Minibinder design against a DUF1036 domain-containing protein from Actinomycetes bacterium

Target sequence: MGLYFKNATVSPIWVIYGYESPGCEGGVDWAKKGWYQIMPASTVKVWSGWAGGDCWMYYAEDDFGHVWAGPYNTFVPWSNFDWCWNTASTSGKNIGMKIFCLDWDTMDHTKILTL

Starting binder, 93 residues: SKEIEKLMNKLKNEDLSNEEMMDLMYEIPDQFMKEEMKKVAAVGPYTMVEISKSGINYSPKDKALVLKIQKQLMNLPAKIIKIVKKKMKKKKQ

In silico complex, binder last:
Amino acid sequence: MGLYFKNATVSPIWVIYGYESPGCEGGVDWAKKGWYQIMPASTVKVWSGWAGGDCWMYYAEDDFGHVWAGPYNTFVPWSNFDWCWNTASTSGKNIGMKIFCLDWDTMDHTKILTL
Amino acid sequence: SKEIEKLMNKLKNEDLSNEEMMDLMYEIPDQFMKEEMKKVAAVGPYTMVEISKSGINYSPKDKALVLKIQKQLMNLPAKIIKIVKKKMKKKKQ
């Protein structure tokens, strides 16, 4: 079981993801966590439970200007974090996350990052 | 806005395929950003380029508007995802 990210590129990728967190501060019931470094051809597990029946958000970047971004905007720090969605600080940047939703019968899922 | 209300009502009320739902999940926040960016750009005489270069201080009215926009942006995922999860449950039943 779990949610995984696989780096199918030739450079390291840094990933953050968003997950449902009922009762999180700020009244949004969502949280965000990162940064996960994924070396080329490697896979990292970010969530250990049943992946289906929910939606997941993510953002990723490499050192060569490639980004995996979408329209779900939030603030993220430069350091590692596990924050409620509405949490912000003075040290970081605004990014936009992509979203995907998994059917309830999906026990695990690997999001493959390609160029 | 009237266009965002149309899109949200379509998401809520119409019988949509999974692909159509995913398209709306991207279209709604894109439309929101497009409309809100117009409001900020239209309020001041300065361009986005000037804002990024100089760290221009917003007037009290513009600060209030920017904060309102940020709060709405942060709440939008929850609204959209709540609707989508509800529809996903109906399709399974």
């Amino acid at each position: 079981m779990g949610l995984y990210f696989k780096n199918a590129t030739v450079s390291p990728i840094w990933v953050i993801y968003g997950y449902e967190s009922p009762g999180c501060e700020g009244g949004v019931d969502w949280a965000k966590k990162g940064w996960y470094q994924i070396m080329p051809a490697s896979t990292v597990k970010v969530w250990s439970g049943w992946a289906g029946g929910d939606c997941w958000m993510y953002y990723a970047e490499d050192d060569f200007g490639h980004v995996w971004a979408g329209p779900y905007n939030t603030f993220v720090p430069w350091s590692n974090f596990d924050w409620c969605w509405n949490t912000a600080s003075t040290s970081g940047k605004n990014i936009g996350m992509k979203i995907f939703c998994l059917d309830w019968d999906t026990m695990d899922h690997t999001k493959i990052l390609t160029l | 806005s009237k266009e965002i209300e149309k899109l949200m009502n379509k998401l809520k009320n119409e019988d949509l395929s999974n692909e159509e739902m995913m398209d709306l999940m991207y279209e709604i926040p894109d439309q929101f950003m497009k409309e809100e960016m117009k409001k900020v750009a239209a309020v001041g005489p300065y361009t986005m380029v000037e804002i990024s270069k100089s760290g221009i201080n917003y007037s009290p009215k513009d600060k209030a508007l920017v904060l309102k926009i940020q709060k709405q942006l942060m709440n939008l995922p929850a609204k959209i995802i709540k609707i989508v999860k509800k529809k996903m449950k109906k399709k399974k039943q």

The binder initially met the target through helices 2 and 4. The site centred on the target's nonpolar Trp30, Met57, Pro71, Tyr72, Ile99 and Cys101, with acidic Glu20 and Asp54 alongside. All structures and binding outcomes here were computed, not measured.

Step 1. In the Pro29Val and Lys89Gln variant, predicted recognition of the target was far poorer than in the starting design. Binder Pro29 had rested against target Pro71 and Tyr72, and Lys89 against target Trp104. The variant could not be placed reliably, leaving the cause unresolved.

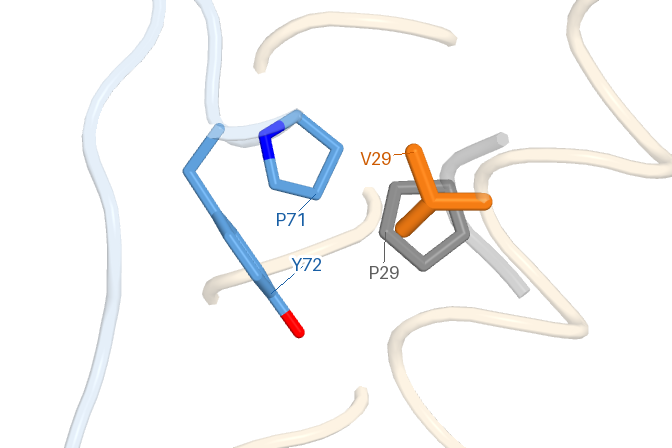
Pro29Val overlaid on the earlier pose near target Pro71 and Tyr72, with the old side chain gray, the new one orange and target residues blue. In every panel, a dashed line is a polar contact in that particular model; only those that persist from model to model count as bonds in the text.

Step 2. With Met22Ile and Pro77Leu, predicted affinity was far higher, and this became the current lead. In helix 4, Pro77 had touched target Met57, Tyr72 and Trp85; leucine gave up Trp85 but reached Trp30 and Ile99, plausibly filling this hydrophobic patch better. Binder position 22 lost target Ile99 and the pose shifted, so neither mutation could take sole credit.

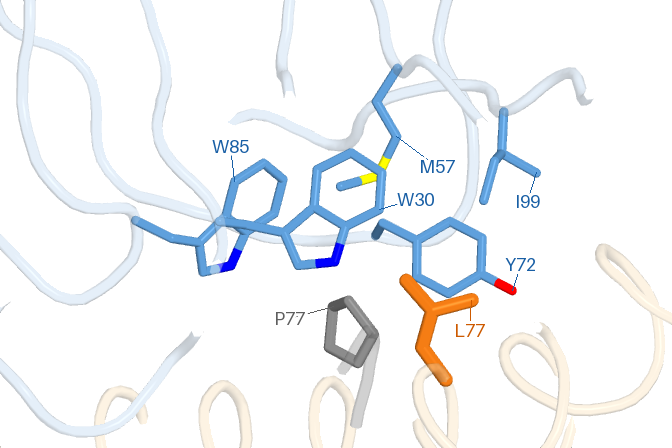
Pro77Leu with target Trp30, Met57, Tyr72, Trp85 and Ile99.

Step 3. Scoring Ile51Leu with Ser52Glu suggested far poorer binding. In helix 3, Ile51 had grazed target Asn73 and Asn94, while Ser52 had hydrogen-bonded to the target's Gly70 backbone. No dependable pose emerged; a long, charged glutamate may have fitted badly so near that backbone.

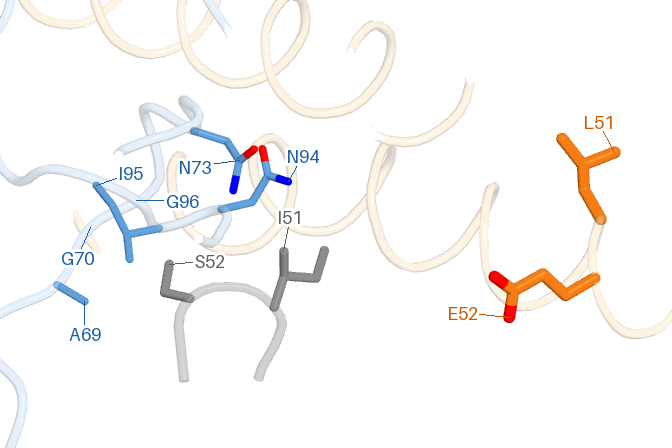
Ser52Glu and Ile51Leu overlaid on the earlier pose near target Gly70, Asn73 and Asn94.

Step 4. For Tyr58Leu with Gln70Glu, the prediction was that binding deteriorated sharply. Binder loop residue Tyr58 had lain against target Asn94, and Gln70 had hydrogen-bonded to target Asn73 and Asn94. Glutamate lacks glutamine's hydrogen-bond donor, a possible cause, but the variant's placement was too uncertain to tell.

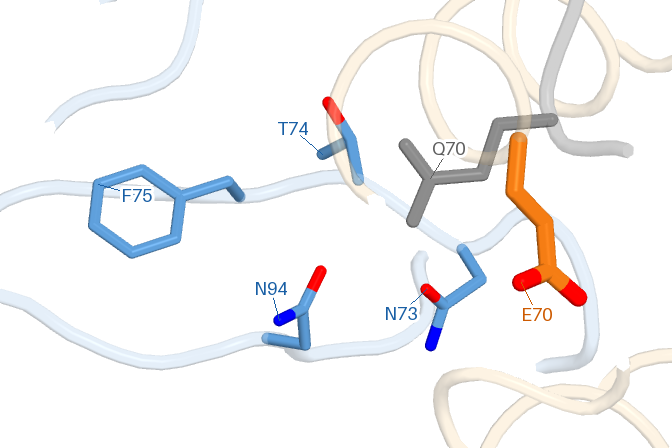
Gln70Glu overlaid on the earlier pose near target Asn73, Thr74, Phe75 and Asn94.

Step 5. In the Asn57Ser and Lys92His variant, modelled recognition roughly equalled that of the current lead, which was kept. Binder position 57 lost only a faint touch on target Gly92. Histidine traded Lys92's salt bridge with target Asp105 for a hydrogen bond to target Trp104, perhaps an even exchange.

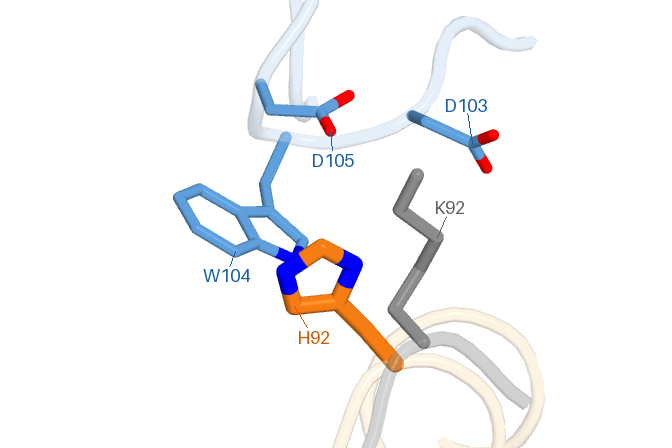
Lys92His with target Asp103, Trp104 and Asp105.

Step 6. With Met25Leu and Ser52Leu, computed affinity was much lower. In helix 2, Leu25 kept the backbone hydrogen bond to target Tyr72 and the contact with Ile99, but missed Cys101, which unbranched methionine had reached. Binder Leu52 gave up its hydrogen bond and lay against target Asn73 and Asn94, probably poor partners for a hydrocarbon side chain.

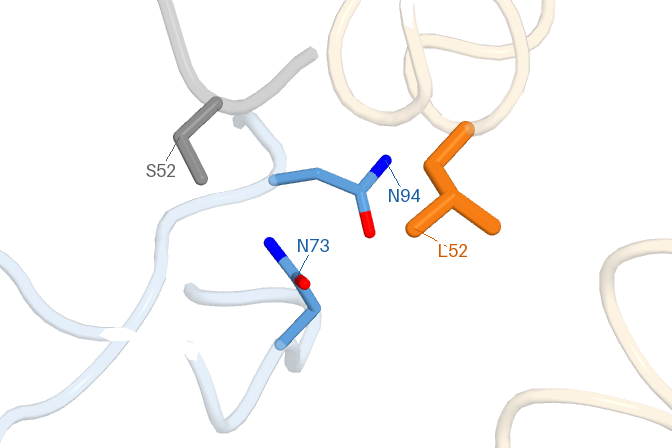
Ser52Leu near target Asn73 and Asn94, with the old binder overlaid on the new pose.

Step 7. Scoring Met25Lys with Ser52Ala pointed to much weaker binding, and no reliable pose was found. Lysine put a charge where methionine had met the target's nonpolar Ile99 and Cys101, while alanine removed the hydroxyl at binder position 52. Either could have been costly.

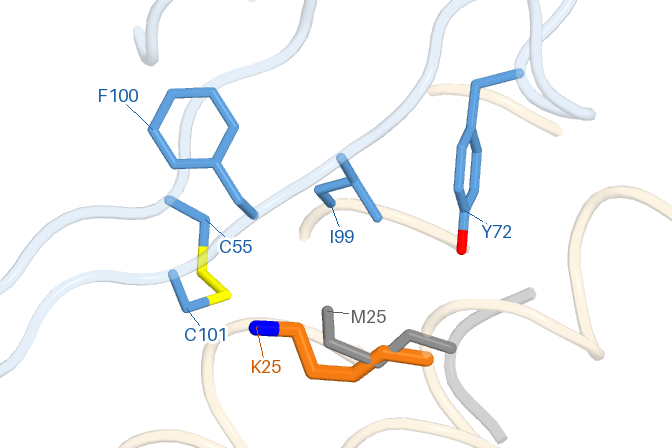
Met25Lys overlaid on the earlier pose near target Tyr72, Ile99 and Cys101.

Step 8. For Met48Pro with Ile80Met, predicted binding improved, and the variant became the current lead. Met48 in helix 3 had made no lasting contact, whereas the compact proline ring settled against the target's Ala69, Gly70 and Pro71 loop. Binder position 80 still only brushed target Tyr72, making proline the likelier contributor, though it was not tested alone. Binder Ser52 left target Gly70 and gained contact with Tyr59.

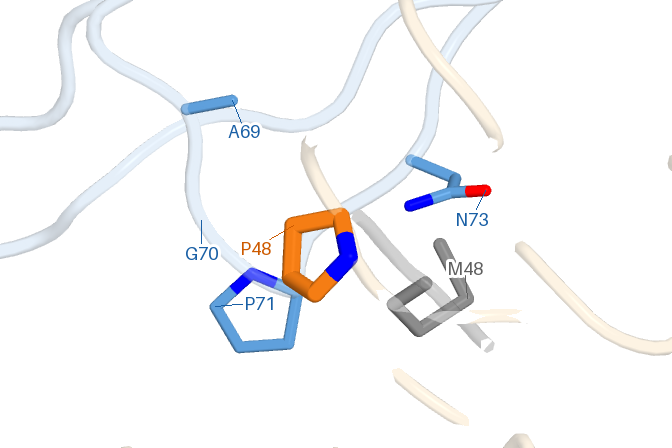
Met48Pro with target Ala69, Gly70, Pro71 and Asn73.

Step 9. In the Val49Thr and Ile81Asp variant, predicted recognition was far poorer. Binder Val49 had touched target Val67, and Ile81 had covered target Trp30 and Cys55. Both contacts vanished and the binder sat differently, suggesting that aspartate suited this nonpolar surface badly, although threonine may have contributed.

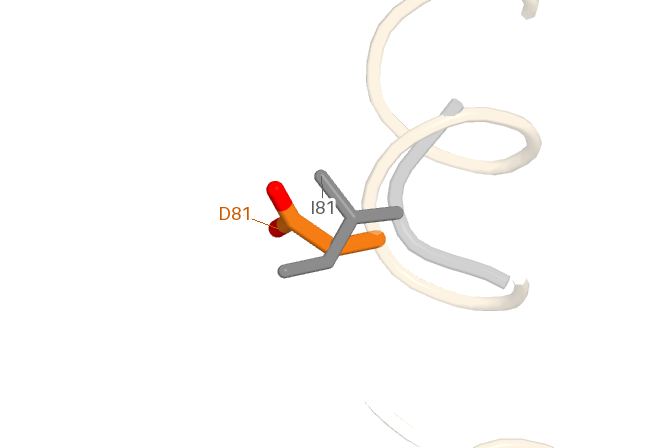
Ile81Asp with the old binder overlaid on the new pose and no target residue near enough to draw.

Step 10. With Pro29Ala and Lys71Glu, expected affinity was lower. Binder Ala29 still touched target Pro71 and Tyr72, but Glu71 lost lysine's hydrogen bond to the target's Gly26 backbone and its contact with Gly27. Binder Met25 also lost its hold on target Tyr72 and Cys101, so the cost may have been distributed.

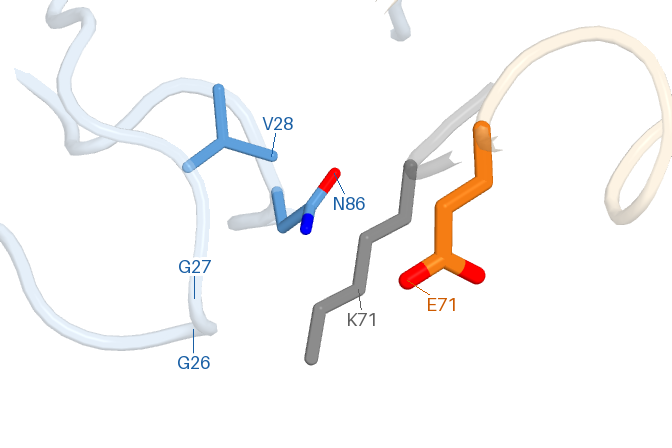
Lys71Glu with target Gly26, Gly27, Val28 and Asn86.

Step 11. Scoring Met33Ser with Lys85Leu suggested far poorer binding, with no trustworthy placement. Binder Met33 had only skimmed target Pro71 and Asn73, whereas Lys85 had formed salt bridges with target Glu20 and Asp54. Losing that charge pairing seemed the likelier cause.

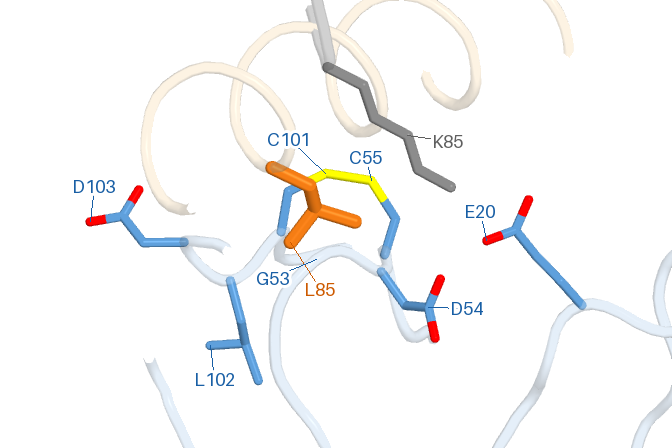
Lys85Leu overlaid on the earlier pose near target Glu20, Asp54 and Cys55.

Step 12. For Gln70Glu with Lys71Ile, modelled binding deteriorated. Binder Glu70 hydrogen-bonded to target Asn73 but lost glutamine's links to Asn94 and Phe75. Binder Ile71, lacking a polar tip, left the target's Gly26 loop and merely grazed Asn86. Both losses may have mattered.

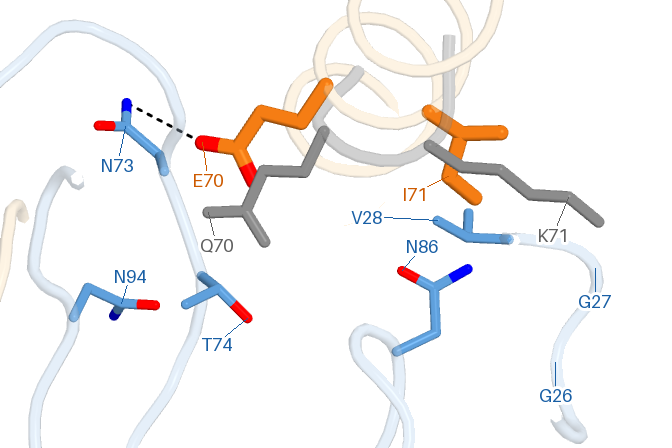
Gln70Glu and Lys71Ile with target Gly26, Gly27, Asn73, Asn86 and Asn94.

Step 13. In the Asp30Met and Lys71Thr variant, computed recognition about matched that of the current lead, which stayed. Binder Met30 met target Pro71 more fully than aspartate had. Threonine replaced the hydrogen bond to target Gly26 with one to Asn86, suggesting that binder position 71 could use either partner.

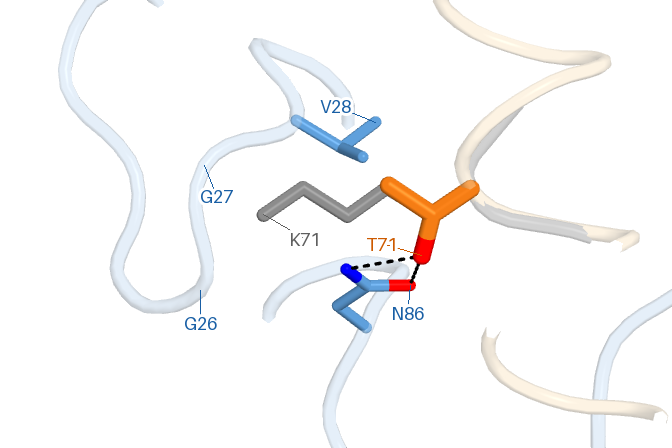
Lys71Thr with target Gly26, Gly27, Val28 and Asn86.

Step 14. With Leu77Asn and Lys92Phe, predicted affinity was lower. Binder Asn77 kept target Tyr72 but lost Trp30, Met57 and Ile99, and its amide was probably ill suited to that hydrophobic patch. Binder Phe92 gave up salt bridges with target Asp103 and Asp105 for a glancing contact with Trp104.

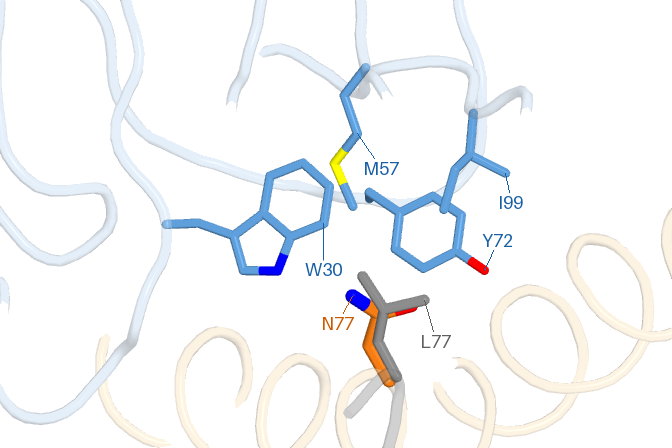
Leu77Asn with target Trp30, Met57, Tyr72 and Ile99.

Step 15. Scoring Met25Phe with Leu67Gln indicated much poorer binding. Binder Phe25 retained target Tyr72 and Ile99 but, like leucine earlier, missed Cys101. In helix 4, Gln67 lost leucine's contacts with target Phe75 and Ala88. Both mutations plausibly weakened the nonpolar fit.

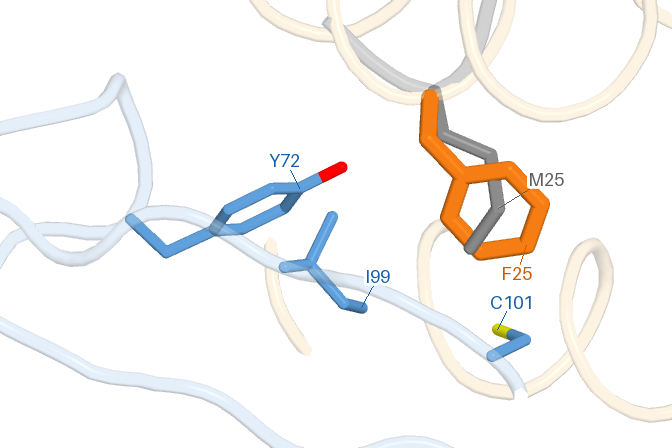
Met25Phe with target Tyr72, Ile99 and Cys101.

Step 16. For Val49Glu with Leu77Ala, predicted binding held about steady, and the current lead remained. Binder Glu49 still touched target Val67, while Ala77 kept only target Tyr72. Binder Met80 and Ile81 gained contact with target Tyr72 and Ile99 respectively, perhaps compensating. Leucine's reach therefore appeared dispensable in this combination.

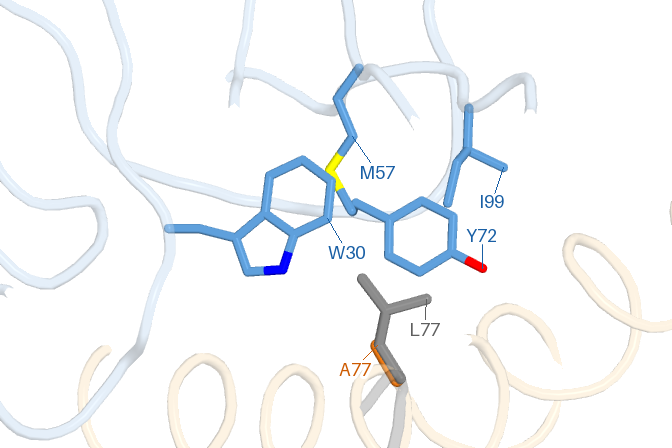
Leu77Ala with target Trp30, Met57, Tyr72 and Ile99.

The best design came from step 8 and carried Met22Ile, Met48Pro, Pro77Leu and Ile80Met. It was predicted to bind far better than the start, with a confidently modelled interface.

Final sequence: SKEIEKLMNKLKNEDLSNEEMIDLMYEIPDQFMKEEMKKVAAVGPYTPVEISKSGINYSPKDKALVLKIQKQLMNLLAKMIKIVKKKMKKKKQ

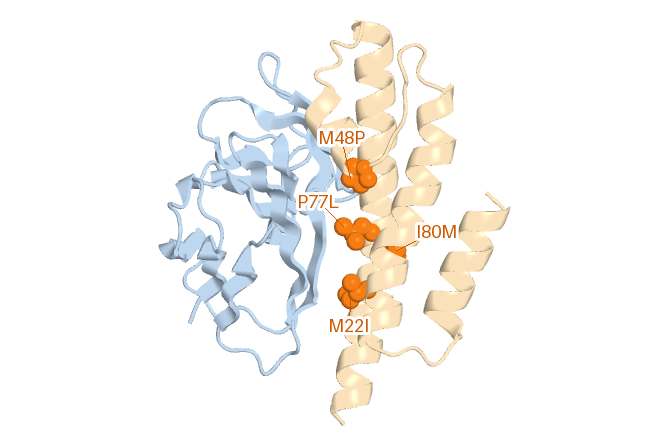
The whole final complex, with the target pale blue, the binder pale orange and side chains that differ from the start as orange spheres.

Since mutations came in pairs, preferences at single positions remained inferences. The predictions favored a nonpolar core: binder Met25 against target Ile99 and Cys101, Pro29 against Pro71 and Tyr72, Ile81 against Trp30 and Cys55, and Leu77 among Trp30, Met57, Tyr72 and Ile99, where alanine was also tolerated. Beyond it, they favored binder Pro48 on the target's Ala69 to Pro71 loop and Leu67 against target Phe75.

Around that core, they favored polar side chains on the binder: Ser52 by the target's Gly96 backbone, Gln70 by target Asn94, lysine or threonine at 71, Lys85 facing target Glu20 and Asp54, and lysine or histidine at 92 near target Asp103 to Asp105. They argued against replacing binder Met25 or Ser52, and against asparagine at 77, acidic residues at 70, 71 or 81, and hydrophobic residues at 71, 85 or 92.